# A nanobody against a Bradyrhizobium zinc- or iron-chelating domain-containing protein

The nanobody covered a surface where the target's strands and helices formed a hydrophobic patch bordered by acidic side chains and exposed loop backbone. All structures and binding changes described here were predicted computationally rather than observed.

Target: MGTSDERQCGDCTLCCKVMAIEALAKPVGRWCTHCKPGRGCAIYAGRPAECEAFTCLWLADGLLDQRWKPSRSKLVVTTSEDGVEIRCDPGSPNAWRREPYAAEIRAWAEEGERNDMTVVVIIGQRMILVTPEHEFDLGIIGPDERIVRELDGTKVVGATVVRATELDATSDVGGARSTG

Starting nanobody: EVQLQASGGGFVQPGGSLRLSCAASGYTRGIFAMGWFRQAPGKEREFVSAIRIFLGDKTYYADSVKGRFTISRDNSKNTVYLQMNSLRAEDTATYYCAPVDIITLRVLNEDYDYWGQGTQVTVSS

Numbering is sequential along each chain, without an antibody scheme. Mutated residues belong to the binder and their contact partners to the target. Each design was built on and compared with the best so far, the incumbent.

## CDR1, CDR2 and the hydrophobic patch

The first design carried I31V+F32G+L55I. Ile31 had grazed target Met117, Phe32 had rested on Thr79, Gly83 and Met117, and Leu55 on Val84 and Trp108. This sequence was predicted to bind more loosely. No reliable pose emerged, but removing the ring plausibly sacrificed packing.

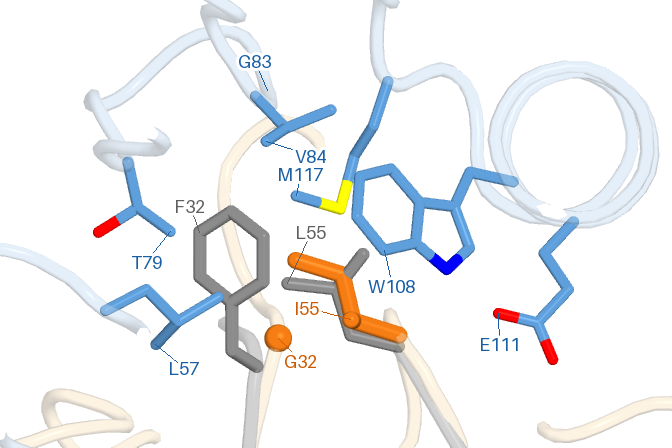
L55I and F32G near Thr79, Trp108 and Met117, with old side chains gray, new ones orange and target residues blue. Here and below, any dashes link polar atoms that lie close in one sampled model; the description keeps to bonds found in a majority of the models.

I53Y+K58W replaced Ile53, which had brushed target Glu111, and Lys58, which had lain against Leu63. With these mutations, the modelled binder appeared to bind less tightly. Its placement was too uncertain to explain why.

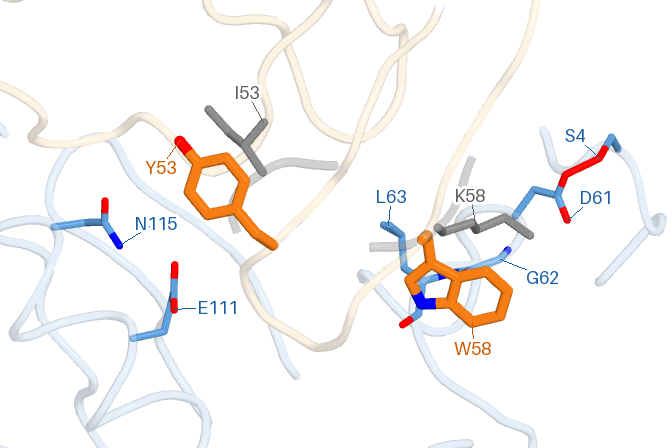
K58W and I53Y near target Leu63 and Glu111.

G30M+R52K+D57L altered Gly30, backbone-bonded to target Glu81; Arg52, salt-bridged to Asp61 and touching Leu63; and Asp57, which had skimmed Leu63. For this variant, predicted binding deteriorated sharply. No dependable structure resulted, though lysine may have imitated arginine's salt bridge poorly.

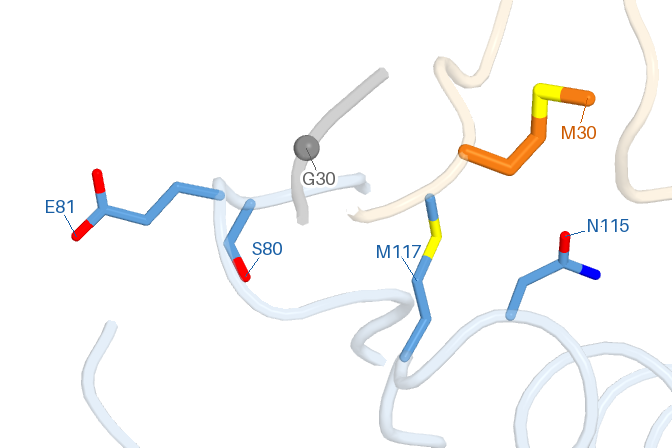
G30M, overlaid on the incumbent's pose, near target Glu81 and Met117.

In Y27R+F32Y, Tyr27 had lacked a stable partner, while Phe32 had covered target Thr79, Gly83 and Met117. The pair helped predicted binding and became the incumbent. Tyr32 kept that packing and hydrogen-bonded to the backbone of Ser80 and Gly83. Arg27 remained unengaged, suggesting a role for the hydroxyl, though neither mutation was tested alone.

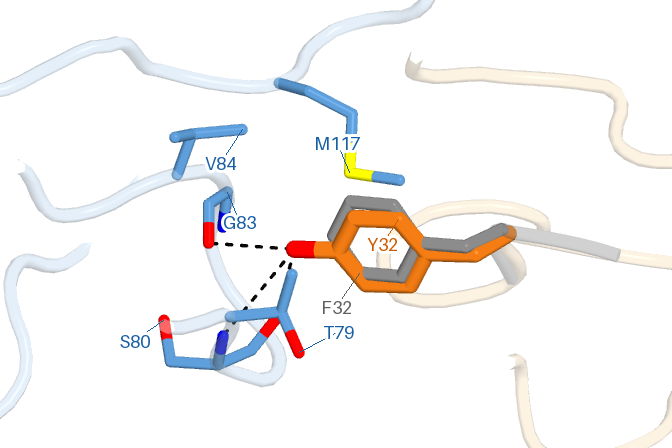
F32Y near target Thr79, Ser80 and Gly83.

R27Y+Y32F+I53L reverted both residues and changed Ile53, which had grazed target Glu111 and Asn115. The sequence was predicted to bind more loosely. Leu53 only brushed Asn115, and Phe32 packed without hydrogen bonds, a likely cost.

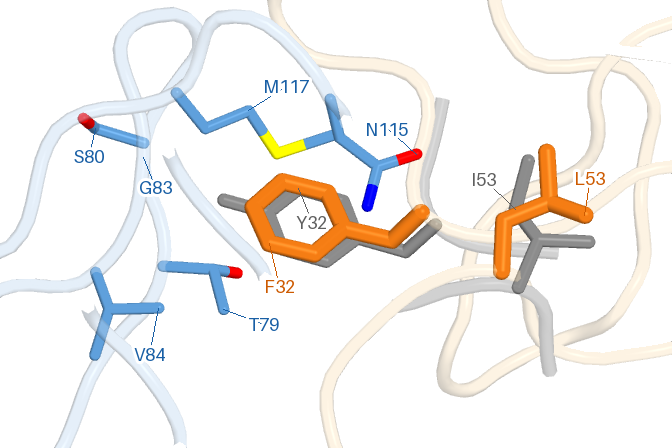
Y32F and I53L near target Ser80, Gly83 and Asn115.

## The rim around target Asn115 and Leu63

T28Y+K58G replaced Thr28, which had no lasting contact, and Lys58, by then only skimming target Asp61, Gly62 and Leu63. With both, the modelled binder appeared to bind more tightly and became the incumbent. Tyr28 lay against Asn115, and binder Arg27 reached Asn115, Asp116 and the Glu113 backbone. Gly58 grazed Leu63. CDR1 had apparently traded its Gly30 bond to target Glu81 for a broader grip.

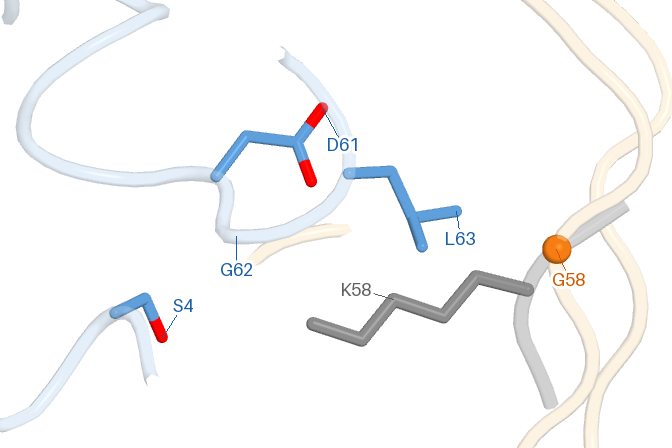
K58G near target Asp61, Gly62 and Leu63.

Y28T+Y32F removed the ring lying on target Asn115 and the hydroxyl bonded to Ser80 and Gly83. For this variant, computed binding deteriorated. Binder Gly30 recovered its bond, but Arg27 lost its contacts, suggesting that residue 28 helped position its neighbor.

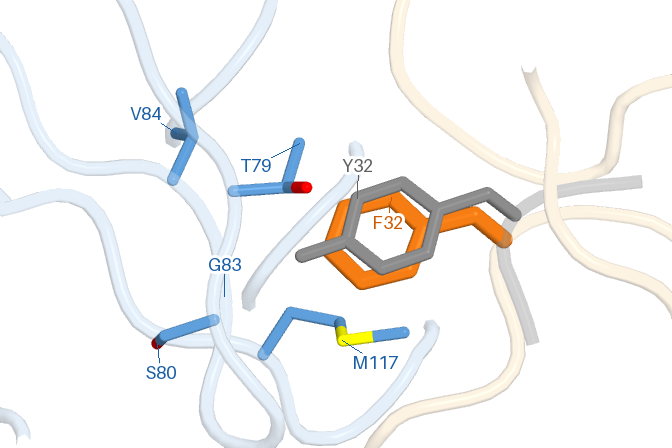
Y32F near target Ser80 and Gly83.

L55V+D57V+I103V changed Leu55, on target Val84 and Trp108; Asp57, near the similarly charged Glu111; and Ile103, on Ala60. Together they helped predicted binding and were carried forward. Val55 added target Leu57 to its contacts, Val57 formed a backbone hydrogen bond with Leu63, and Val103 met Asp61. In the binder's framework, Tyr60 engaged Leu63 and Asn75 bonded to Glu111. Relieved repulsion and a closer fit may both have contributed.

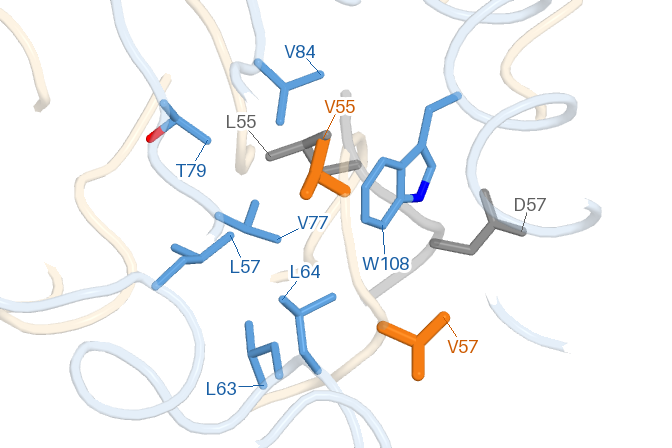
L55V and D57V near target Leu57, Leu63 and Trp108.

## The aromatic core and its flanking loops

I53Y+I102F enlarged Ile53, in slight contact with target Glu111, and Ile102, which had rested on Asp61 and Leu63. The sequence was predicted to bind far more loosely. Tyr53 pressed against Glu111 and Phe102 moved to Leu57, while CDR1 lost contacts with Asn115 and Asp116. The added bulk may have displaced the binder.

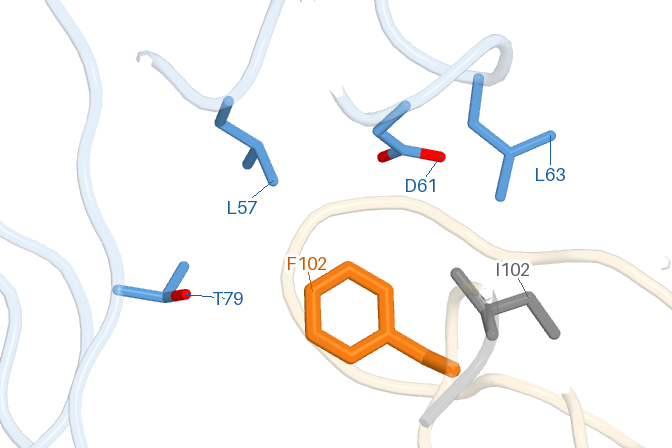
I102F near target Leu57, Asp61 and Leu63.

R27Y+Y28T+V55L restored starting residues. Arg27 had touched target Arg114, Asn115, Asp116 and Thr154, Tyr28 had held Asn115, and Val55 had met Leu57, Val84 and Trp108. With these reversions, the modelled binder appeared to bind much less tightly. Tyr27 and Thr28 disengaged and Leu55 lost Leu57, probably weakening both rim and core.

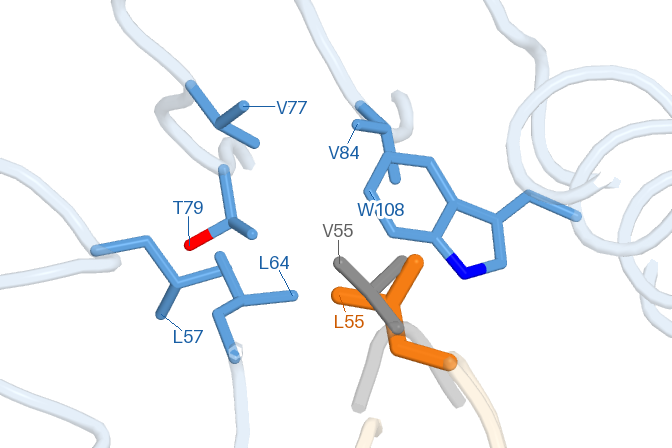
V55L near target Leu57, Val84 and Trp108.

G30W+F54R+V103K altered Gly30, close to target Glu81 and Met117; Phe54, nestled among Trp108, Glu111, Gly112 and Met117; and Val103, on Asp61. Predicted binding deteriorated severely. The variant could not be placed reliably, but burying a charge in the hydrophobic patch was a plausible penalty.

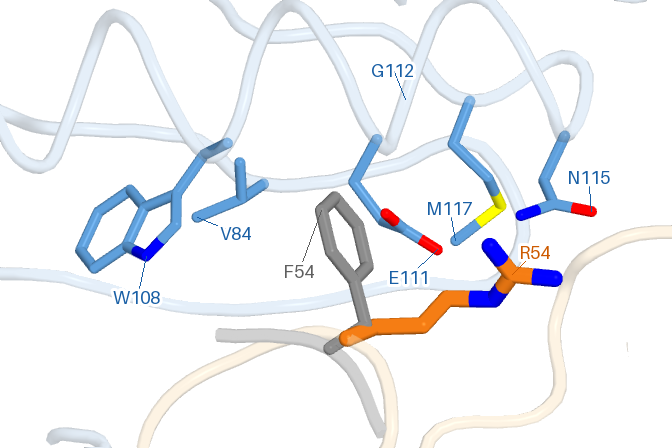
F54R, overlaid on the incumbent's pose, near target Trp108 and Met117.

Y28K+G30A+I102L changed Tyr28 on target Asn115, Gly30 beside Glu81, and Ile102 on Asp61 and Leu63. The combination greatly hindered predicted binding. Lys28 kept Asn115 and gained a salt bridge to Glu111, and Ala30 touched Glu81. However, Leu102 kept only Leu63, and binder Val103 also left Asp61, losses that perhaps outweighed the gains.

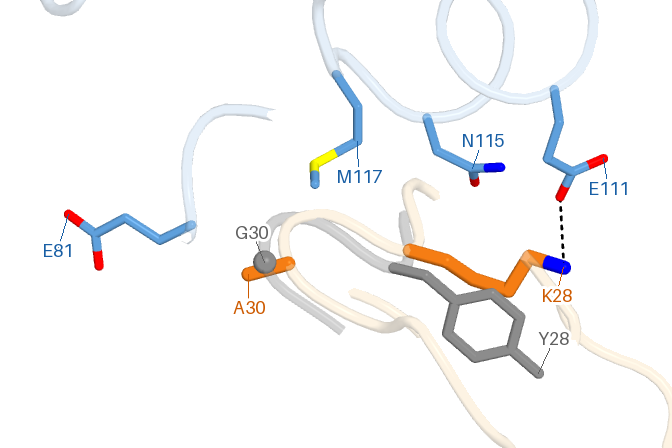
Y28K and G30A near target Glu81, Glu111 and Asn115.

## The acidic border and backbone contacts

Y28R+R29K replaced Tyr28, on target Asn115, and Arg29, salt-bridged to Asp82 and Asp116. The sequence was predicted to bind about as tightly, and the incumbent stayed. Lys29 kept both bridges, while Arg28 hydrogen-bonded to Asn115 and the Arg114 backbone, possibly offsetting packing lost by binder Arg27.

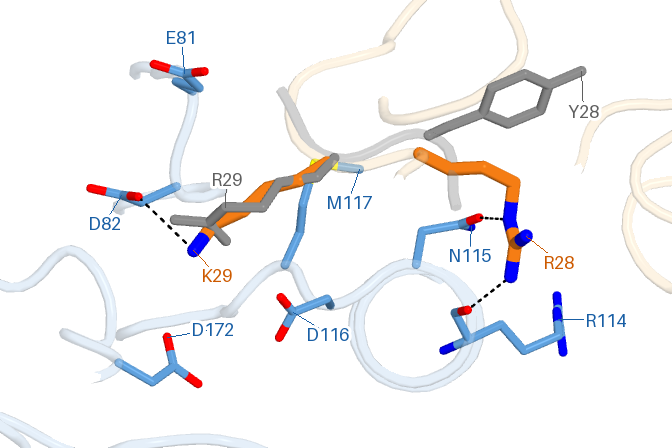
R29K and Y28R near target Asp82, Asn115 and Asp116.

In I53S+G56M, Ile53 had brushed target Glu111, and Gly56 had skirted Leu63, Leu64 and Trp108. With this pair, the modelled binder appeared to bind much less tightly. No trustworthy pose emerged, though the CDR2 turn may have needed glycine's flexibility or small size.

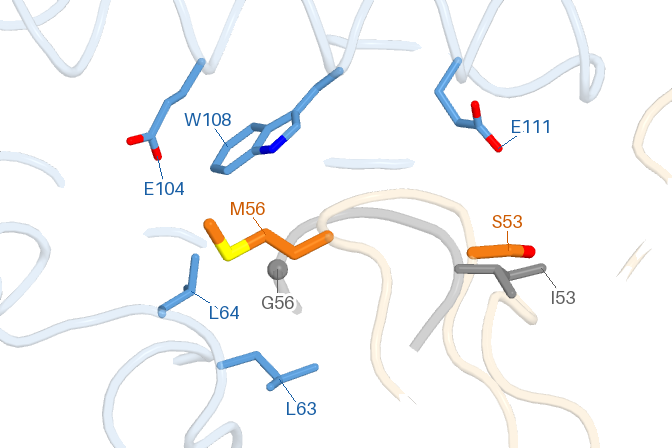
G56M and I53S near target Leu64, Trp108 and Glu111.

Y32F+G56Q removed the hydroxyl bonded to target Ser80 and Gly83 and enlarged the glycine beside Leu63. For this variant, computed binding deteriorated markedly. Gln56 touched Leu63 and Leu64 and bonded to Glu104, but binder Val57 and Tyr60 lost their hold on Leu63. Disturbing CDR2 probably compounded the missing hydrogen bonds.

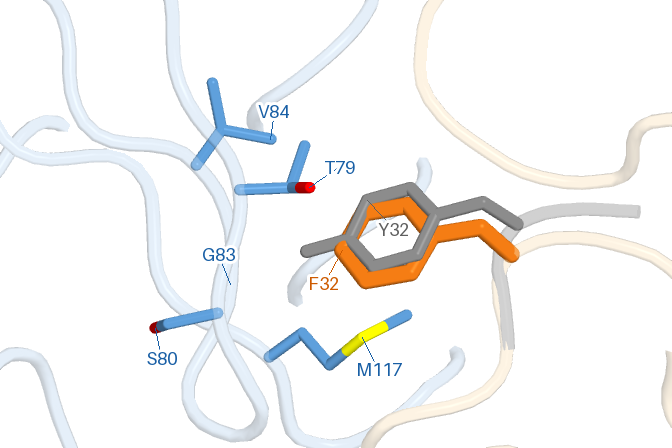
Y32F near target Thr79, Ser80 and Gly83.

R52T+V55Y+G58Y changed Arg52, paired with target Asp61; Val55, in the hydrophobic patch; and Gly58, beside Leu63. These mutations strongly hindered predicted binding. Tyr55 added Thr79 and Tyr58 engaged Leu63, but the salt bridge vanished, along with backbone bonds from binder Tyr28 and Val57. Extra packing apparently could not compensate.

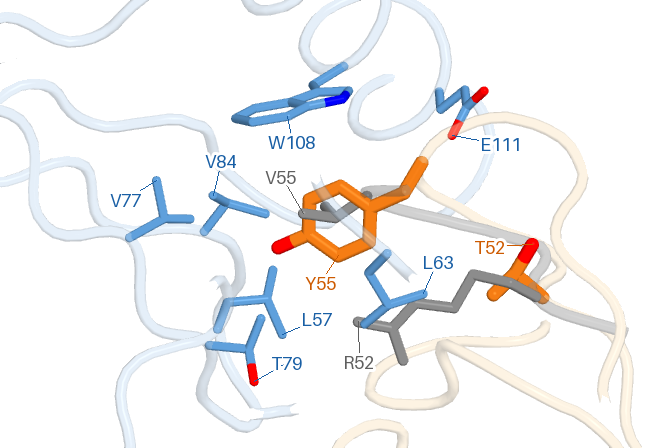
V55Y and R52T near target Leu63, Thr79 and Trp108.

R27Y+Y32F replaced Arg27, spanning target Arg114 to Asp116 and Thr154, and Tyr32, bonded to Ser80 and Gly83. The sequence was predicted to bind far more loosely. Both new rings touched the target, but neither hydrogen-bonded to its backbone, suggesting that packing alone was insufficient.

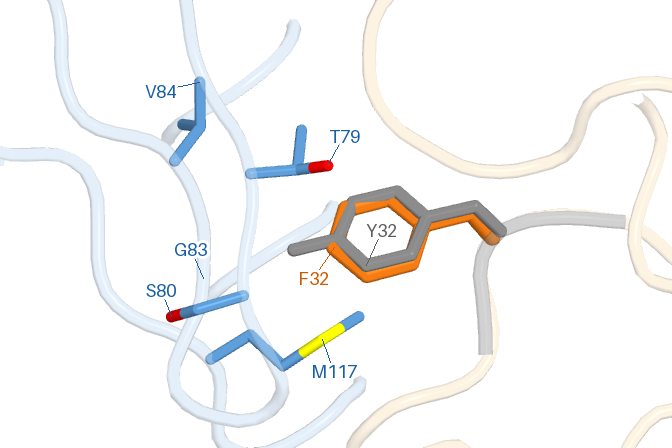
Y32F near target Ser80, Gly83 and Met117.

## The interface as a whole

The best design carried Y27R+T28Y+F32Y+L55V+D57V+K58G+I103V. It was predicted to bind far better than the starting nanobody, through a confidently modelled interface.

Final nanobody: EVQLQASGGGFVQPGGSLRLSCAASGRYRGIYAMGWFRQAPGKEREFVSAIRIFVGVGTYYADSVKGRFTISRDNSKNTVYLQMNSLRAEDTATYYCAPVDIVTLRVLNEDYDYWGQGTQVTVSS

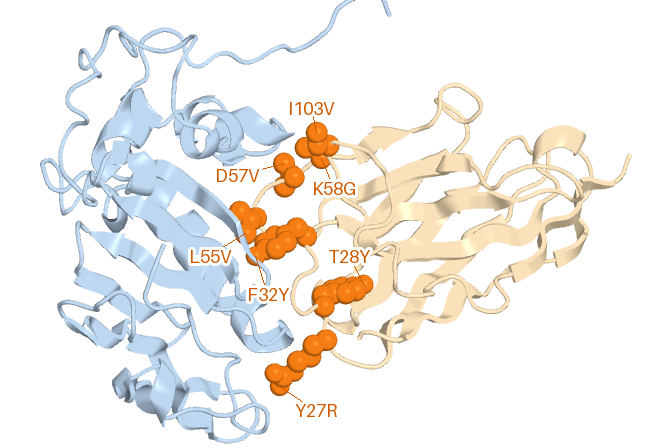
The final complex, with the target pale blue, the binder pale orange and side chains differing from the start as orange spheres.

The predictions favored a hydrophobic center, with binder Phe54 and a compact Val55 against target Trp108, surrounded by polar anchors. In CDR1, these were Tyr32 bonding to the target's strand backbone, Arg27 and a large residue 28 along the Asn115 loop, and a positive residue 29 facing Asp82 and Asp116. On the other flank, binder Arg52 paired with target Asp61, uncharged Val57 bonded through its backbone to Leu63, and aliphatic residues 102 and 103 covered Asp61.

Because mutations always came in groups, these individual roles remained inferences. The predictions disfavored designs that replaced binder Gly30, Ile53 or Gly56, charged position 54, put rings at 55 or 102, or gave up the Arg52 salt bridge or Tyr32 hydroxyl.